The surface that the binder covered was a largely hydrophobic patch on a deazaflavin-dependent nitroreductase from the Terrabacteria group, made of aromatic and aliphatic side chains on helices, with a loop along one edge. The binder was a helical miniprotein of 87 residues. All structures and outcomes described here were computed, and none was measured.

Target sequence: MPGPRDRPIEARQIPSWVPFFNLVAKPLLKLGVPMGPDVLITVRGRKTGLPRTTPVTICEYGGRRGFISPFGETNWARNLRAAGIATISFGRRRESVRVVELGHAEAVAFIRDVIAPIARTSRFGNWFVRNVDRIDIDDPEEAEFGRPVFEILK

Starting binder sequence: MDFMEELMNLNASDESIDKVFESLVKRIDELMKKADFSLYSVLKLMKFDLKFMKKRYKKGKLSKKDMIIFLGMKLFLLDSIEKKMKR

Predicted complex (target, then binder):
Amino acid sequence: MPGPRDRPIEARQIPSWVPFFNLVAKPLLKLGVPMGPDVLITVRGRKTGLPRTTPVTICEYGGRRGFISPFGETNWARNLRAAGIATISFGRRRESVRVVELGHAEAVAFIRDVIAPIARTSRFGNWFVRNVDRIDIDDPEEAEFGRPVFEILK
Amino acid sequence: MDFMEELMNLNASDESIDKVFESLVKRIDELMKKADFSLYSVLKLMKFDLKFMKKRYKKGKLSKKDMIIFLGMKLFLLDSIEKKMKR
């Protein structure tokens, strides 16, 4: 019988309002409107081979950069895992990046050492992480569970 | 009123939700008067999106908690646009 940690966590489903937010966020990021650390990530679809572009938050602290999929095994996260490479963009700026998916221990450390400091230094960042992402930065072990984490290689 | 104060004061009352909604619509309309074509198109979409989600909320198809978070994100987006357009 699976334990509590072996079951899908219902809170990690994509909230119903997110697609409507992304509908507006995507063109704003293309226009270069600053939206905190949000950028566009473009990754080839794992099944179609076609490029897929989605707003994501780039987490950067202490010279380390990465992504977390707060809603779990989303299409962009699955595509990024398969491709290992993506383009991040904001306005006219573009950067090709290679990533590695972090295992549990390293992902927990990334949440503790990169994501949590970012969230603690911004009132809006704190509100966003707690209400939108629904991440408890005070419990990185729980926060990592079911949330893919990727680190950008130098 | 400061963006973070608006966000922190937004609560689960229908009065608070309606007040923020009307403020957002009014601010979008003012920005549309000054926006170039590309930004104008996005603002028009934001206004439609905002009204669509308010209708879903009134029909019980969007929880009060989700409506509050959605409005909070719109407050952030409008604050960001207004700062970029600072004259």

In the starting model, the binder's helix 3 ran along the target's Phe20, Leu23, Val24, Pro27, Leu28 and Leu31. Helix 4 stretched from target Trp17 and Phe21 to the loop spanning Gly32 to Met35, and helix 1 rested against target Arg123, Phe124 and Trp127. This binder served as the initial working design.

Against the working design, M46I with F76Y likely lost on binding. In helix 3, Ile46 touched target Val24 as methionine had. In helix 4, Tyr76 kept the phenylalanine's contacts with target Met35 and Phe124, reached Phe21, and hydrogen-bonded to the backbone of Met35 and Gly36. Nearby, binder Asp49 lost target Val24, Met53 lost Phe20, and Leu77 traded Leu28 for Val24. The disturbed packing may have outweighed the new hydrogen bonds, but this variant could not separate the two mutations.

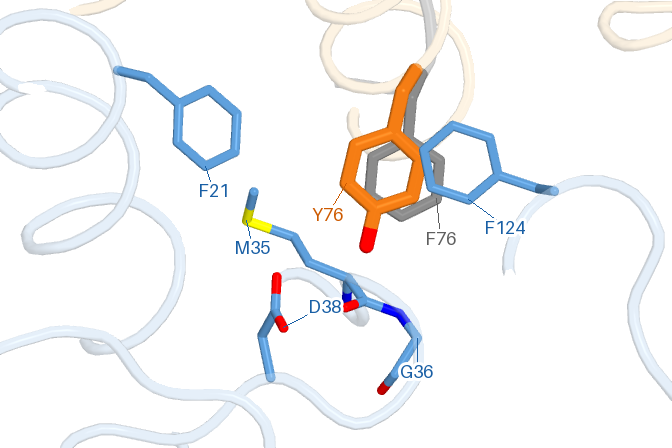
F76Y is shown with target Phe21, Met35, Gly36 and Phe124, with the old side chain in gray, the new one in orange and target residues in blue. Throughout, dashed lines are the polar contacts of just the one model drawn; some don't hold up in repeat predictions, and the text doesn't count them.

With D49G in place, predicted binding fell sharply. Despite its charge, Asp49 in helix 3 had lain against target Phe20 and Val24, whereas glycine only grazed Phe20. Helix 1 also rearranged, losing contacts through Phe3 and Met4 and gaining others with target Arg123 and Trp127. Removing the side chain probably left hydrophobic surface uncovered, and glycine may also have weakened the helix.

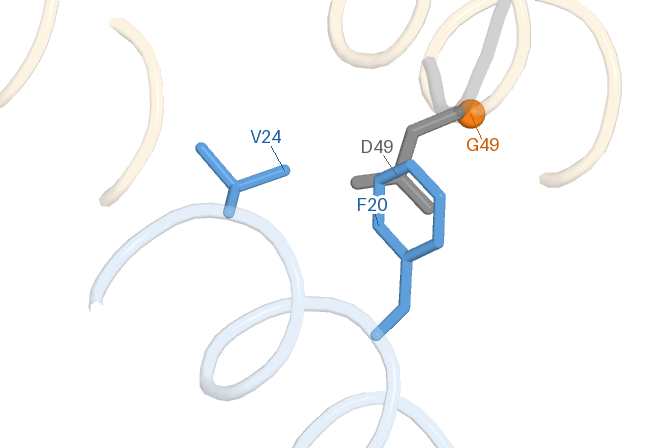
D49G is shown with target Phe20 and Val24.

For L39N with L45E, the computed call was far worse. In helix 3, Leu39 had only brushed target Leu28 and Leu31, while Leu45 had sat against Leu23 and Val24. The variant could not be placed reliably on the target, so its contacts were unknown. Both mutations put polar groups toward a greasy surface, and burying a glutamate there would be expected to be costly, though neither was tested alone.

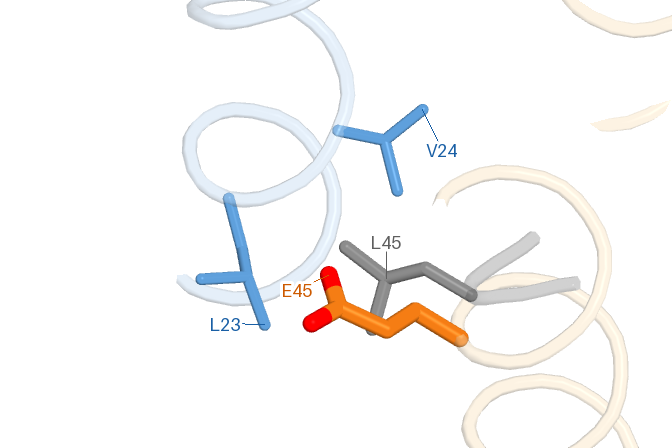
L45E is shown with target Leu23 and Val24.

The predicted effect of K74M on binding was favorable. Lys74 in helix 4 had made only glancing contact with target Val24. Methionine lightly touched both Phe21 and Val24, and binder Leu77 now reached Val24 too. With so little added contact, the benefit plausibly came from removing a charge beside hydrophobic residues while keeping a long, flexible side chain. K74M was carried into the working design.

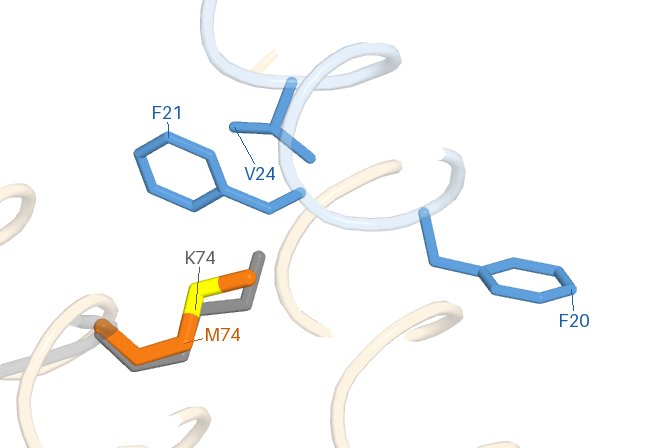
K74M is shown with target Phe20, Phe21 and Val24.

The variant carrying L7M and K84A came out as likely on par with the working design. Met7 in helix 1 met target Phe124 and Trp127 just as leucine had. Ala84 in helix 4 gave up the lysine's contacts with the target loop at Gly32 and Val33. Elsewhere, binder Glu5 gained a salt bridge to target Arg123, while Asp66 lost one to Arg134. Either these changes offset each other or they mattered little, and neither mutation was kept.

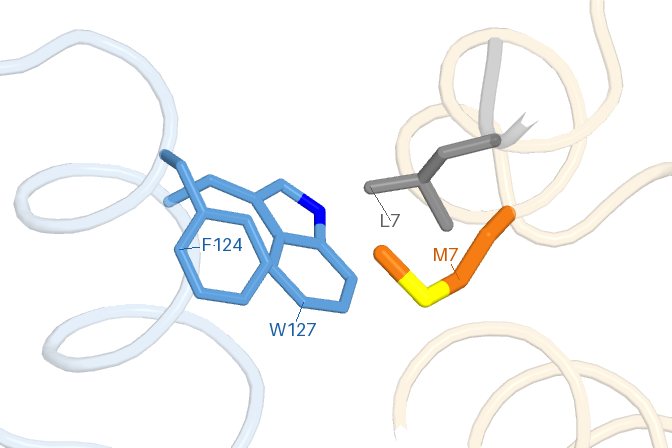
L7M is shown with target Phe124 and Trp127, with the old binder laid onto the new pose.

Compared with the working design, D49S with F70V likely lost on binding. Ser49 only skimmed target Phe20, Leu23 and Val24, in place of the aspartate's firmer contact. Val70 in helix 4 still touched target Trp17, but binder Met73 lost Phe124, Trp127 and Val132. The result agreed with D49G in suggesting that position 49 needed enough side chain to reach the surface, although losing the ring at position 70 could also have been responsible.

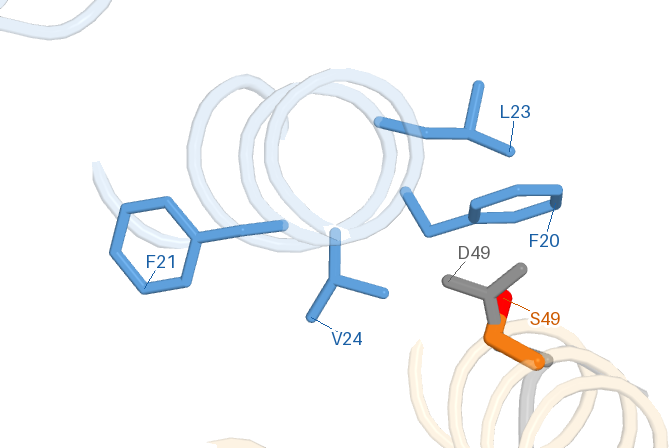
D49S is shown with target Phe20, Leu23 and Val24.

With V42L and F70V in place, modelled binding dropped steeply. Leu42 in helix 3 kept the valine's contacts with target Pro27 and Leu28 and added Leu31, which binder Ser38 lost. Val70 again stayed on target Trp17, while binder Met73 lost Phe124 and Leu77 lost Val24. A larger residue at 42 and a smaller one at 70 may have tilted the helices out of their fit, but the share of each was unclear.

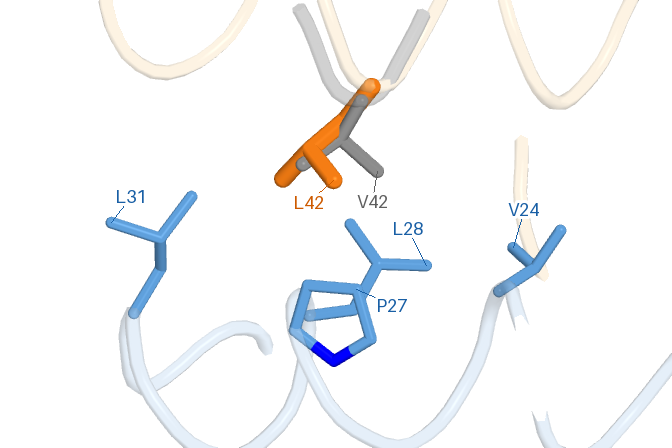
V42L is shown with target Pro27, Leu28 and Leu31.

For F76Y alone, the predicted call was no difference. The ring stayed against target Met35 and Phe124, and the tyrosine again hydrogen-bonded to the backbone of Met35 and Gly36. Those bonds may only have repaid the cost of taking the hydroxyl out of water. This pointed to M46I as the likelier source of the earlier loss, though the working design had since gained K74M. Phe76 was retained.

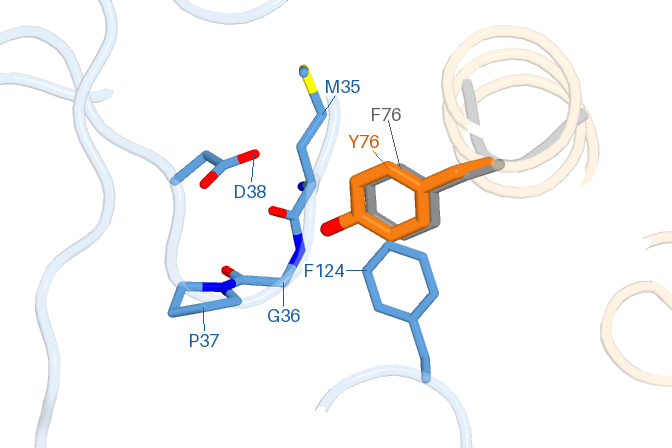
F76Y is shown with target Met35, Gly36 and Phe124.

The computed effect of M4K with L77A on binding was favorable. Met4 in helix 1 had touched target Arg123 and Phe124, whereas lysine made no lasting contact. Leu77 in helix 4 had reached target Phe21, Val24, Leu28 and Met35, and alanine kept only Met35. Binder Phe3 and Leu7 also lost Phe124, but Met8 took up Arg123 and Phe124 and formed a backbone hydrogen bond to Trp127. The shrinking contacts did not readily explain the gain. The binder may have settled into a less crowded position, and neither mutation could be credited alone. Both joined the working design.

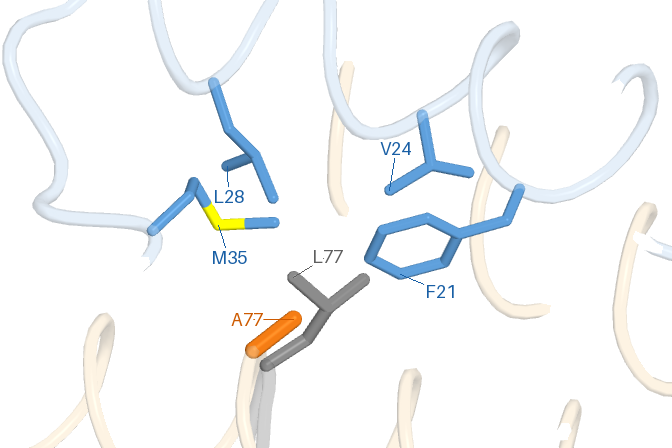
L77A is shown with target Phe21, Val24, Leu28 and Met35.

F76Y, tried on this new background, was likely on par with the working design in binding. Phe76 now touched only target Phe124. Tyrosine exchanged that for contact with Met35 and a hydrogen bond to the backbone of Gly36. The two arrangements appeared about equally useful, and the mutation was set aside.

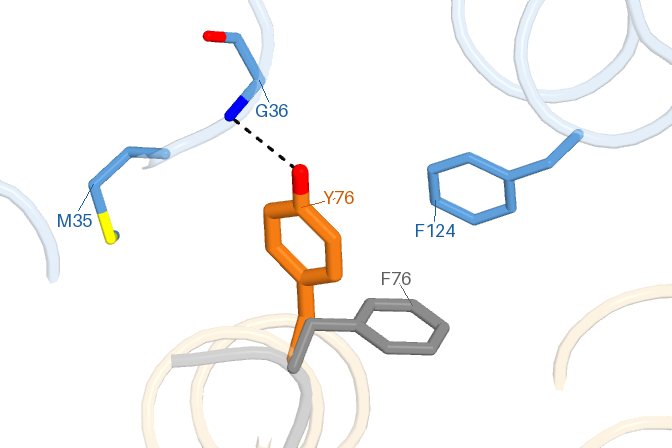
F76Y is shown with target Met35, Gly36 and Phe124.

Against the working design, G72A likely tied on binding. Gly72 in helix 4 had no stable contact with the target, and the added methyl group reached Trp127. However, binder Leu7 and Leu10 lost that same tryptophan and Ile69 lost Val132, while Lys84 gained a hydrogen bond to the backbone of Gly32. Alanine seemed to redistribute contact without improving it, so glycine stayed.

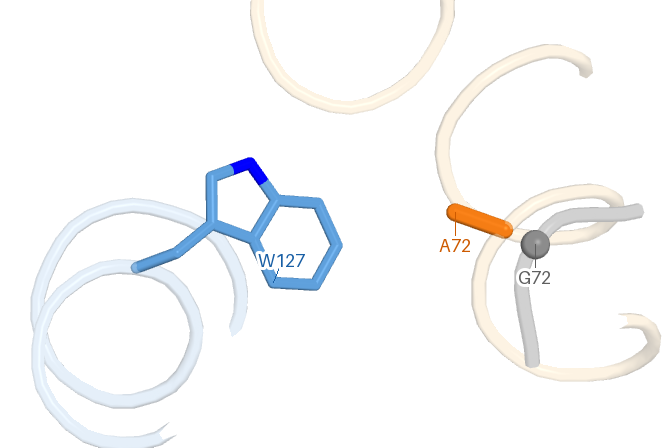
G72A is shown with target Trp127.

With S38D in place, predicted binding stayed level. Serine and aspartate at this helix 3 position both touched target Leu31. The site lay at the end of the patch, where a carboxylate could probably remain in water. The mutation was not kept.

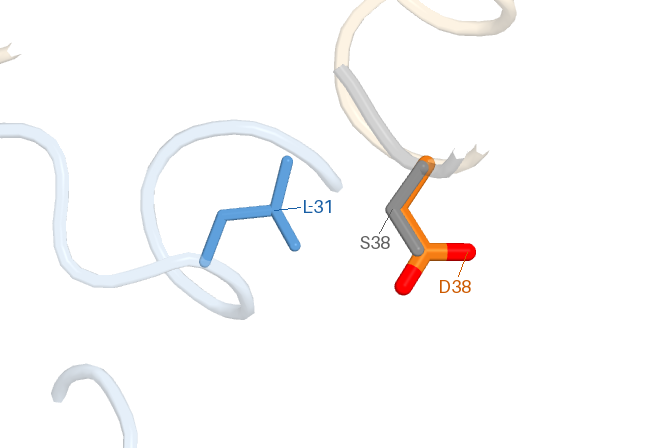
S38D is shown with target Leu31.

For I69F with M73I, both in helix 4, the modelled call was far worse. Phe69 kept the isoleucine's contacts with target Trp17 and Val132 and added Trp127 and Asn131. Ile73 held Trp17 and Phe21 but fell short of Phe128, which methionine had reached. Binder Phe70 lost target Phe20 and Phe21, and Met74 lost Phe21. A bulky ring and a shorter, branched side chain may together have pried the helix away from the aromatic cluster.

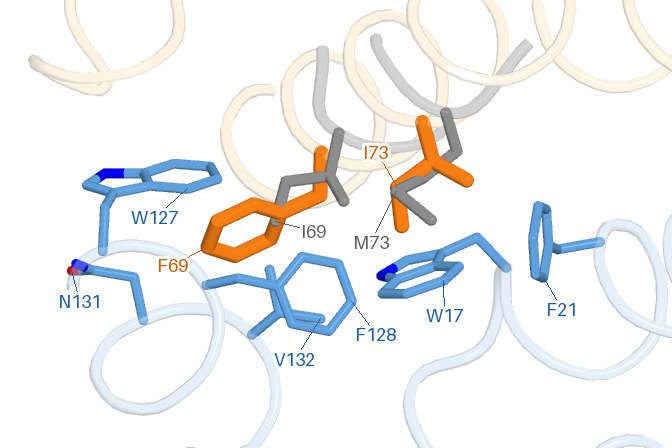
I69F and M73I are shown with target Trp17, Phe21, Trp127, Phe128, Asn131 and Val132.

The predicted effect of V42L with S80W on binding was strongly detrimental. Leu42 again extended to target Leu31. In helix 4, Trp80 lay against target Val33 and Pro34 but gave up the serine's hydrogen bond to the Pro34 backbone. Binder Phe70 lost target Phe20, and Lys84 lost Gly32. Both variants containing V42L had fared much worse, which suggested limited room at position 42, though each carried another mutation that could have done the damage.

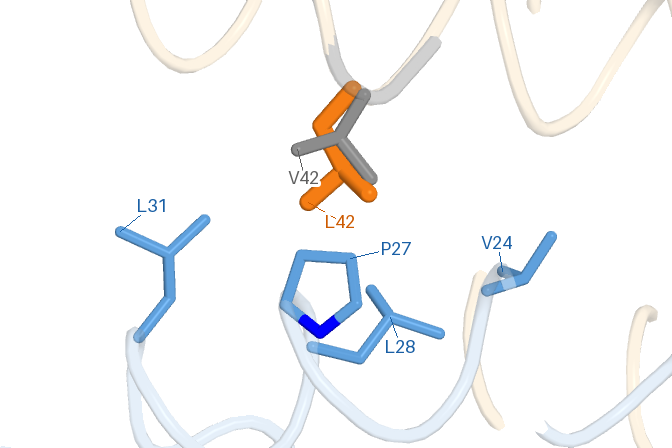
V42L is shown with target Pro27, Leu28 and Leu31.

The variant carrying F76Y and K84F likely bound on par with the working design. Tyr76 again swapped target Phe124 for Met35 and a hydrogen bond to the Gly36 backbone. Phe84 covered target Gly32 and Val33 as lysine had, while binder Ile81 lost Val33. Since F76Y alone was neutral on this background, the ring at 84 apparently offered no advantage. Neither mutation was adopted.

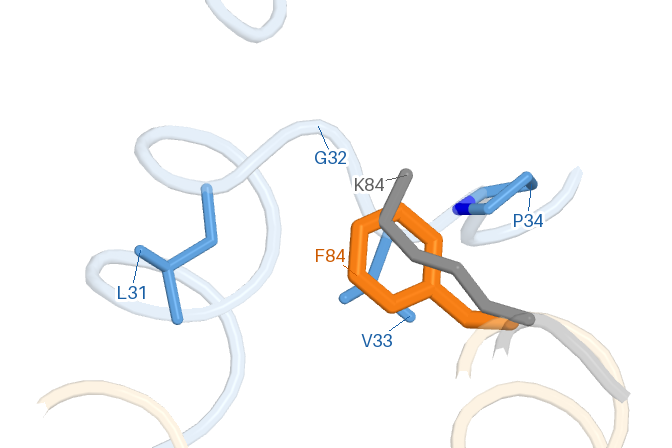
K84F is shown with target Leu31, Gly32, Val33 and Pro34.

Against the working design, I68Q likely lost on binding. Neither residue at this helix 4 position made sustained contact with the target. Even so, binder Met8 lost target Phe124 and its hydrogen bond to Trp127, and Leu10 lost Trp127, while Asp66 regained its salt bridge to Arg134. The effect looked indirect, as though isoleucine had helped hold helix 1 and the following loop in position. Ile68 was retained.

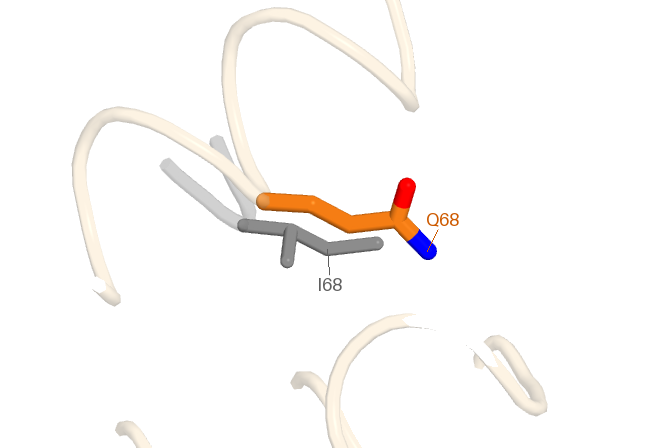
I68Q is shown with no target residue near enough to be drawn.

The best design overall carried M4K, K74M and L77A. Its predicted binding was far better than that of the starting binder, and its interface was modelled with confidence.

Final binder sequence: MDFKEELMNLNASDESIDKVFESLVKRIDELMKKADFSLYSVLKLMKFDLKFMKKRYKKGKLSKKDMIIFLGMMLFALDSIEKKMKR

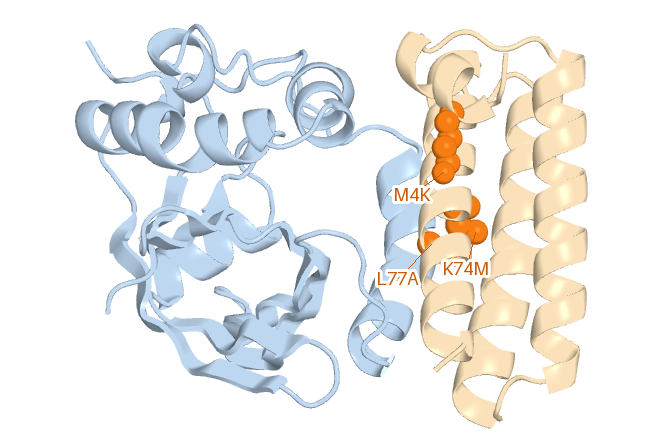
The whole final complex is shown with the target in pale blue, the binder in pale orange and the side chains that differ from the start as orange spheres.

The predictions favored a close, mostly hydrophobic fit over added bulk. In the binder's helix 4, Ile69, Phe70, Met73 and an uncharged Met74 covered the target's aromatic cluster of Trp17, Phe20, Phe21 and Phe128. In helix 3, Val42, Leu45, Met46 and Asp49 followed the target helix from Phe20 to Leu28, with position 49 apparently needing more reach than glycine or serine offered. Leu7, Met8 and Leu10 gathered on target Trp127, probably supported by Ile68. Toward the target loop, the favored design had a small Ala77, tested only alongside Lys4, and a hydrogen-bonding Ser80. Position 76 accepted either phenylalanine or tyrosine, and positions 38, 72 and 84 tolerated the changes tried.

The predictions argued against glycine at 49 and glutamine at 68. On the weaker evidence of paired mutations, they also disfavored polar residues at 39 and 45, larger ones at 42, 69 and 80, a smaller one at 70, and branched replacements for Met46 and Met73.